Student: The target is a DUF721 domain-containing protein from Bacteroidota: MQKKNSQPISKAMSDFFSANSELKMKLAEYRAVNGWNEVLGEGVSKYTRNVYFRRNILYVQLSSAVLRAELLMNKKGLIDKINEYAESPVVKDIVLR

The starting binder is an antibody Fv: VH: QVQLQESGPGLVKPSETLSLTCTVSGFSASNYVVHWVRQAPGKGLEWLGVILNPEETHYNTPFTSRLTISVDTSKNQFSLKLSSVTAADTAVYYCARSEHPILVHWGQGTLVTVSS VL: EIVLTQSPDFQSVTPKEKVTITCRASQSVDTFLHWYQQKPDQSPKLLIKHASTLMSGIPSRFSGSGSGTDFTLTINSLEAEDAATYYCQQTVSDPYTFGQGTKLEIK

Structure prediction before any mutation:
Amino acid sequence: MQKKNSQPISKAMSDFFSANSELKMKLAEYRAVNGWNEVLGEGVSKYTRNVYFRRNILYVQLSSAVLRAELLMNKKGLIDKINEYAESPVVKDIVLR
Amino acid sequence: QVQLQESGPGLVKPSETLSLTCTVSGFSASNYVVHWVRQAPGKGLEWLGVILNPEETHYNTPFTSRLTISVDTSKNQFSLKLSSVTAADTAVYYCARSEHPILVHWGQGTLVTVSS
Amino acid sequence: EIVLTQSPDFQSVTPKEKVTITCRASQSVDTFLHWYQQKPDQSPKLLIKHASTLMSGIPSRFSGSGSGTDFTLTINSLEAEDAATYYCQQTVSDPYTFGQGTKLEIK
Repeated sequence: MQKKNSQPISKAMSDFFSANSELKMKLAEYRAVNGWNEVLGEGVSKYTRNVYFRRNILYVQLSSAVLRAELLMNKKGLIDKINEYAESPVVKDIVLR
Repeated sequence: QVQLQESGPGLVKPSETLSLTCTVSGFSASNYVVHWVRQAPGKGLEWLGVILNPEETHYNTPFTSRLTISVDTSKNQFSLKLSSVTAADTAVYYCARSEHPILVHWGQGTLVTVSS
Repeated sequence: EIVLTQSPDFQSVTPKEKVTITCRASQSVDTFLHWYQQKPDQSPKLLIKHASTLMSGIPSRFSGSGSGTDFTLTINSLEAEDAATYYCQQTVSDPYTFGQGTKLEIK
């Protein structure tokens, strides 16, 4: 069933893009958090206590100081892999604790 | 191909410092973590410690006062120094590369005997 | 510090028999328990990681099981080349301790 558009085109398009931008951002953030476990494999995910995202930084708590050191040695590569999985350059930095 | 090779003196006198080098190839020492493990003759494996970066080392409790582990990334080398040695420090010493953080690649080991 | 106690310390075994080696941890290590084989005058070789994951190139007669504090390494049909000393190791926290070892000999 078709409905007639009664809103001005510019306002309706602006509202649509704003809602879609917010959805795209939420999806990218969700993918970045999930990407940690999906991209890095079971060996890393077994040592992962917590993953969360805030202000373009992915925060990861690891139960192994040795693993943290190993991953820090290639932080740029980690960021690139997570952003590839998220399909957006949403991660600017990763903090490993 | 990943290789680790321990080297150092075969004989060290009591009370002196045992000094070993682990030379690595097939990977950069700046990109991987290496652990040290030893094995006294006829005995089991004993984890000694690990260097996570030039300023962070973790040592097994009995060795905290005597053990120094270091890395020289420009030479692709790890080093171990154990001070004030006794006959109880006679062992085969190994370096091993960590993979998340499991010891997958081991050197051949080098025997160090502490004797007068 | 987590203590790993293996059983038995030593076992003399007939070829083709099933062998079971146990490792008990003084506190939970979840699945962060690994098995190594060491033949005389050789470096340790990783057989099984994370309690049950067989390493590439290791014969399928080797298997591992367990989680928490009780772990088992099984050799389903012993071969002569399996005569060696076997070690468990935990990697849940440093110091990354090993068990005391289990030596297998061929009868």

Where do they meet?

Tutor: On a mostly helical surface. H: and L: mark the antibody's heavy and light chains, each numbered sequentially, and target residues have no prefix. The hydrophobic V66 is surrounded by H:V33, H:H35, H:L52, H:P101 and L:Y96. CDR-H3 hydrogen-bonds to E70, H:E56 forms a salt bridge with R68, and the light chain covers K46 and Y47. These structures and all the binding effects, however plausible, are computed rather than measured.

Student: Would you expect H:S98Y to improve, impair or maintain binding?

Tutor: It likely impairs it severely. The small CDR-H3 serine hydrogen-bonds to E70, whereas the mutant has no reliable bound structure. A tyrosine ring probably cannot fit while putting its hydroxyl in the same place.

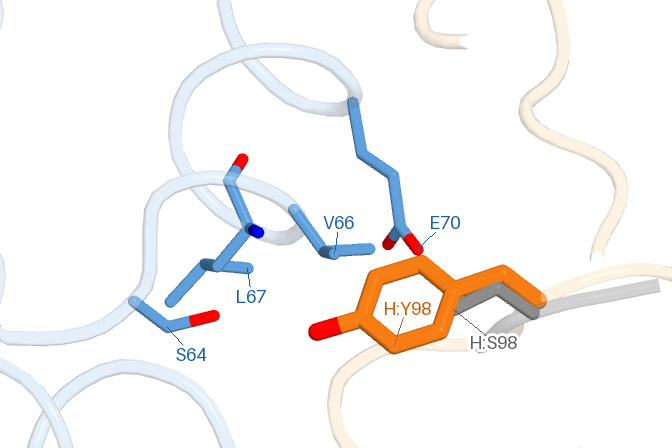
H:S98Y is overlaid on the earlier pose near S64, V66, L67 and E70, with the old side chain gray, the new one orange and target residues blue. Each close-up shows one of several predicted models, with close polar atoms joined by dashes; only those that persist from model to model count as bonds in the text.

Student: Does H:V33W + L:H50L reduce binding?

Tutor: Yes, the predicted drop is large. H:V33 in CDR-H1 rests against V66, E70 and M73, and L:H50 in CDR-L2 against K46. The mutant cannot be placed with confidence. Tryptophan's bulk or the loss of the histidine could be responsible.

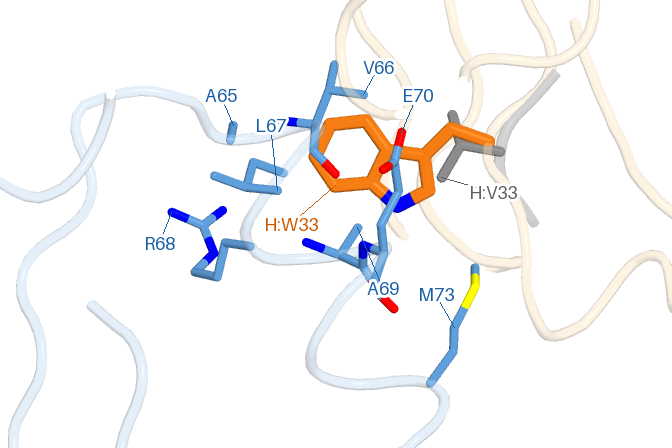
H:V33W is overlaid on the earlier pose beside V66, A69, E70 and M73.

Student: Is binding impaired by H:L52T?

Tutor: Yes, heavily, in the prediction. This CDR-H2 leucine covers A65, V66 and A69. Threonine gives no dependable pose, but being shorter and more polar, it probably covers that nonpolar patch poorly.

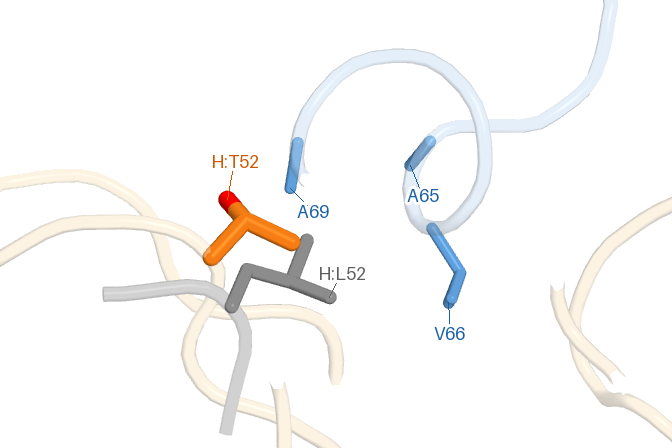
H:L52T is shown with A65, V66 and A69.

Student: Quick check on H:E56S + H:S98N: gain, loss or wash?

Tutor: A large predicted loss, with no trustworthy complex. Serine cannot make the CDR-H2 glutamate's salt bridge to R68, and asparagine may have the wrong shape for the hydrogen bond to E70. Their effects cannot be separated here.

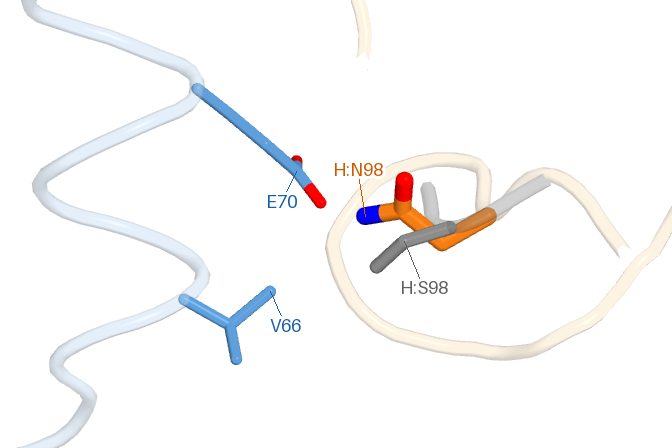
H:S98N is overlaid on the earlier pose near V66 and E70.

Student: Is H:Y32D + H:V33F deleterious?

Tutor: Yes, it is computed to be very deleterious, and its placement is uncertain. H:Y32 only grazes M73, while H:V33 sits squarely on the target. Phenylalanine might crowd that contact, or replacing tyrosine with a charge might unsettle CDR-H1.

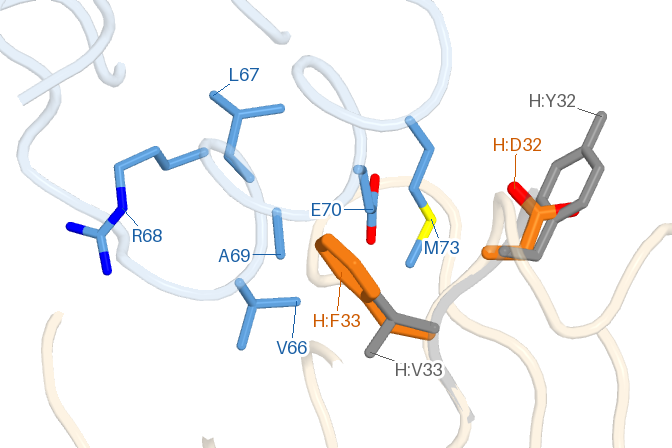
H:Y32D + H:V33F is overlaid on the earlier pose near V66, E70 and M73.

Student: Does H:N31K + L:V29I show enhanced affinity over the starting design?

Tutor: Yes, predicted affinity is enhanced, making this the best design so far. In CDR-H1, H:N31 hardly reaches M73, but the longer lysine hydrogen-bonds to its backbone. Neither L:V29 nor L:I29 in CDR-L1 keeps contact with the target. The lysine is the more visible explanation, although isoleucine could help indirectly.

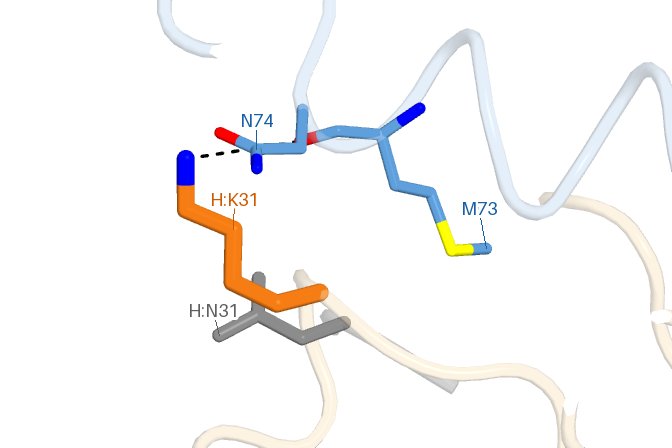
H:N31K is shown with M73 and N74.

Student: Building on that, should L:T31D + L:F32L improve, impair or maintain binding?

Tutor: It likely improves it, and both CDR-L1 substitutions are carried forward. Threonine's hydrogen bond to K46 gives way to an aspartate that lies against the lysine and forms a salt bridge. Leucine contacts K46 and Y47 as phenylalanine does. Charge pairing plausibly helps, though neither substitution appears alone.

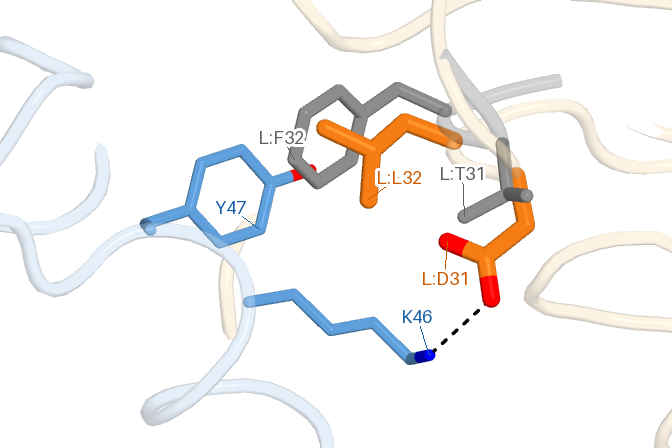
L:T31D + L:F32L is shown with K46 and Y47.

Student: Does H:H35V + L:Y96K reduce binding?

Tutor: Yes, sharply, by prediction. H:H35 in CDR-H1 and L:Y96 in CDR-L3 both press on V66. No convincing pose emerges, but shortening one side chain and charging the other would plausibly spoil the enclosure around that valine.

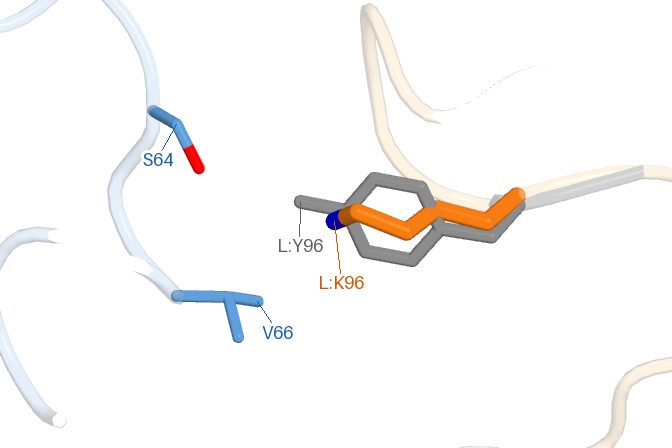
L:Y96K is overlaid on the earlier pose near S64 and V66.

Student: Is binding impaired by H:P101F + L:T91W?

Tutor: Yes, it is expected to be far weaker. The CDR-H3 proline fits against Y47 and V66, and the CDR-L3 threonine hydrogen-bonds to Y47 through both backbone and side chain. The mutant's position is unresolved, but two large aromatics may overfill this space, and threonine's hydroxyl is gone.

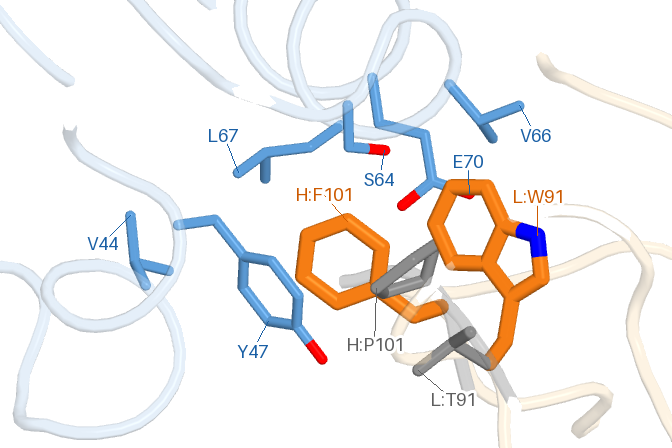
H:P101F + L:T91W is shown with Y47, V66, L67 and E70.

Student: And H:P101V: gain, loss or wash?

Tutor: A predicted gain, so it joins the best design so far. Valine keeps Y47 and V66, adds L67, and makes a backbone hydrogen bond to E70. Proline lacks the amide hydrogen for such a bond, which may explain the benefit. Next door, H:H100 gains contact with G43 and loses its side-chain bond to E70, while keeping its backbone one.

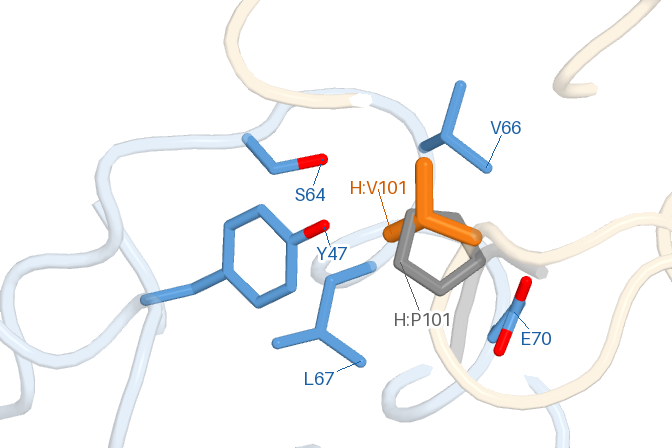
H:P101V is shown with Y47, V66, L67 and E70.

Student: Is L:T53V + L:Y96M deleterious?

Tutor: No, it is modelled as roughly neutral, and it is not kept. CDR-L2 loses a faint contact with E42, methionine only brushes V66, and H:H100 comes away from L67. The contacts do not explain why these losses cost so little.

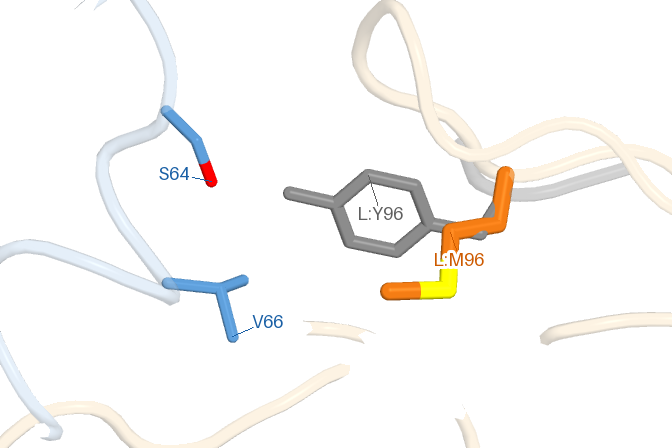
L:Y96M is shown with S64 and V66.

Student: Does H:S30D enhance affinity over the best design so far?

Tutor: No, predicted affinity is comparable, so serine stays. Either residue just skims M73 from CDR-H1, and the new charge gains no partner. H:K31 loses its bond to M73, suggesting that this bond is dispensable.

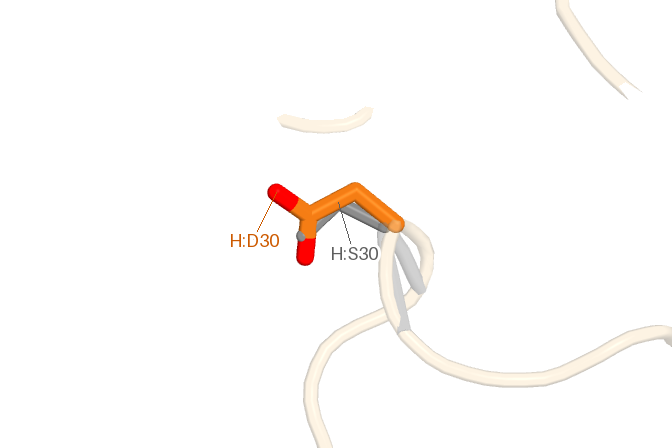
H:S30D is shown with no target residue close enough to draw.

Student: What is your estimate for H:E99Q + H:V101P?

Tutor: It likely impairs binding. Restoring proline removes the L67 contact and this position's backbone bond to E70, and H:H100 loses G43. Also in CDR-H3, H:E99 and H:Q99 each scarcely meet E70. Given the earlier single substitution, proline is the likelier cause.

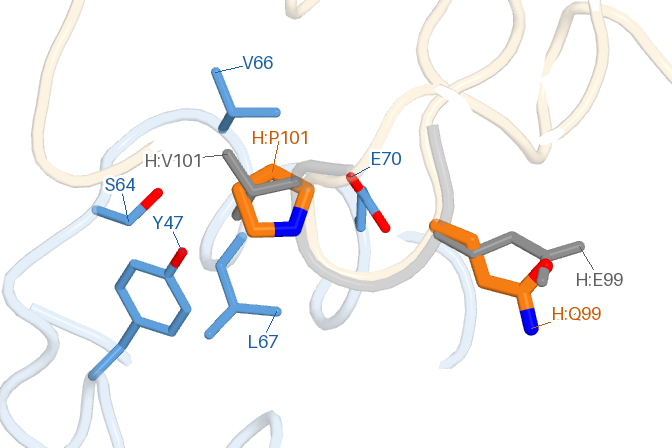
H:E99Q + H:V101P is shown with Y47, V66, L67 and E70.

Student: Does H:H100L reduce binding?

Tutor: No, predicted binding holds, though histidine is retained. Leucine lies against the same G43, V44 and L67 and keeps the backbone bond to E70, while the H:K31 bond to M73 drops out. Packing and backbone position seem to matter more here than histidine's polar ring.

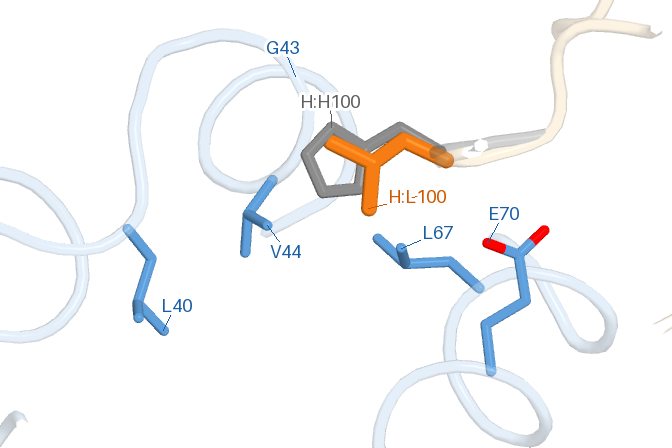
H:H100L is shown with G43, V44, L67 and E70.

Student: Is binding impaired by H:V33W + H:E99H?

Tutor: Yes, modelled binding is weaker. Tryptophan touches A69, E70 and M73, as valine now does, and histidine remains as marginal to E70 as glutamate. However, H:K31 loses its M73 bond and H:H100 loses V44. The larger ring may displace the loops, but the histidine could contribute too.

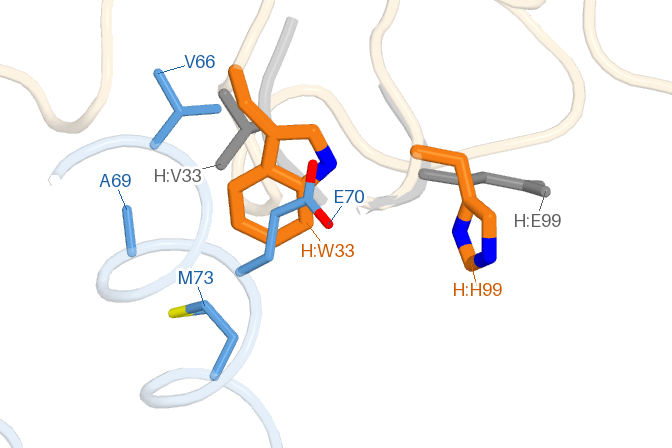
H:V33W + H:E99H is shown with V66, A69, E70 and M73.

Student: Is H:L52R a gain, a loss or a wash?

Tutor: A predicted wash, so leucine stays. Arginine keeps A69 and trades A65 and V66 for L72 and M73, bringing its positive charge near R68. Meanwhile H:V50 picks up V66, H:H58 picks up A65, and H:K31 swaps its M73 bond for contact with N74. H:V33 loses A69 and H:H35 loses V66. The changes may cancel, with arginine's long chain supplying packing that threonine cannot.

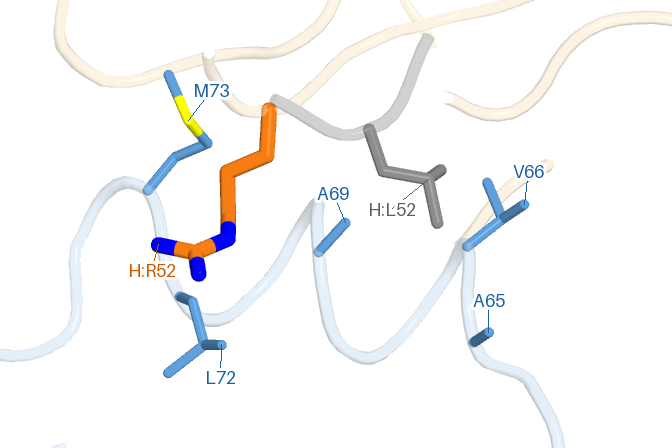
H:L52R is shown with A65, V66, A69, L72 and M73.

Student: Is H:H35V + L:T91Y deleterious?

Tutor: Yes, strongly so in the prediction. Valine gives up histidine's contact with V66, and tyrosine replaces two hydrogen bonds to Y47 with a glancing touch. H:H100 also loses G43 and H:V101 loses V66, so the pair appears to loosen the center of the interface.

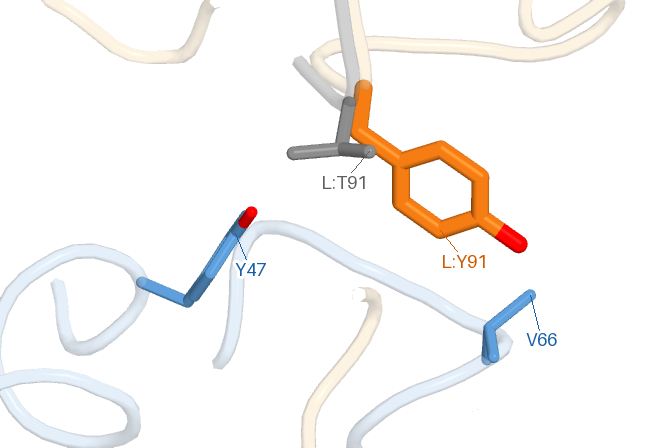
L:T91Y is shown with Y47 and V66.

Student: Which design is best overall?

Tutor: The one carrying H:N31K + H:P101V + L:V29I + L:T31D + L:F32L. It is predicted to bind far better than the start, with a confidently modelled interface. Its sequence is: VH: QVQLQESGPGLVKPSETLSLTCTVSGFSASKYVVHWVRQAPGKGLEWLGVILNPEETHYNTPFTSRLTISVDTSKNQFSLKLSSVTAADTAVYYCARSEHVILVHWGQGTLVTVSS VL: EIVLTQSPDFQSVTPKEKVTITCRASQSIDDLLHWYQQKPDQSPKLLIKHASTLMSGIPSRFSGSGSGTDFTLTINSLEAEDAATYYCQQTVSDPYTFGQGTKLEIK

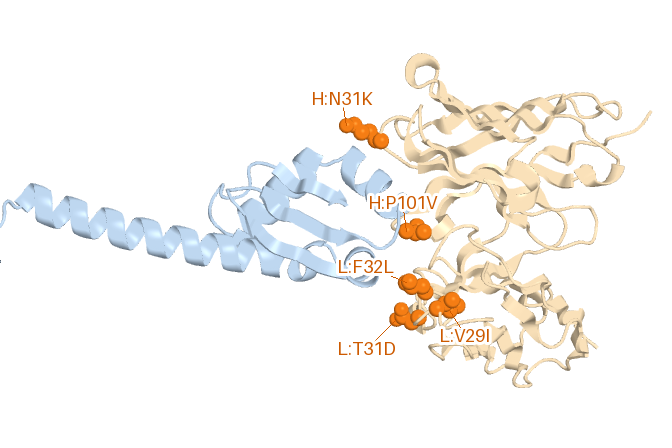
The final complex shows the target in pale blue and the binder in pale orange, with side chains that differ from the start as orange spheres.

Student: So what does this target want from a binder?

Tutor: The predictions favor close packing around V66 and L67, together with hydrogen bonds to E70. In CDR-H3, that means a small hydroxyl at H:S98, histidine or leucine at H:100, and a compact hydrophobic residue with a free backbone NH at H:V101. Around them, H:V33, H:H35 and L:Y96 supply packing, with methionine apparently tolerated at the last. H:52 does better with the reach of leucine or arginine than with threonine.

At K46 and Y47, they favor acidic L:D31 paired with nonpolar L:L32, alongside L:H50 and the small, hydrogen-bonding L:T91. Near M73, H:K31 is favored in combination with L:I29, though its hydrogen bond looks optional.

They argue most directly against tyrosine at H:98, threonine at H:52 and proline at H:101. Aromatics at H:33, H:101 or L:91, valine at H:35 and lysine at L:96 also look best avoided, although that evidence comes only from paired substitutions.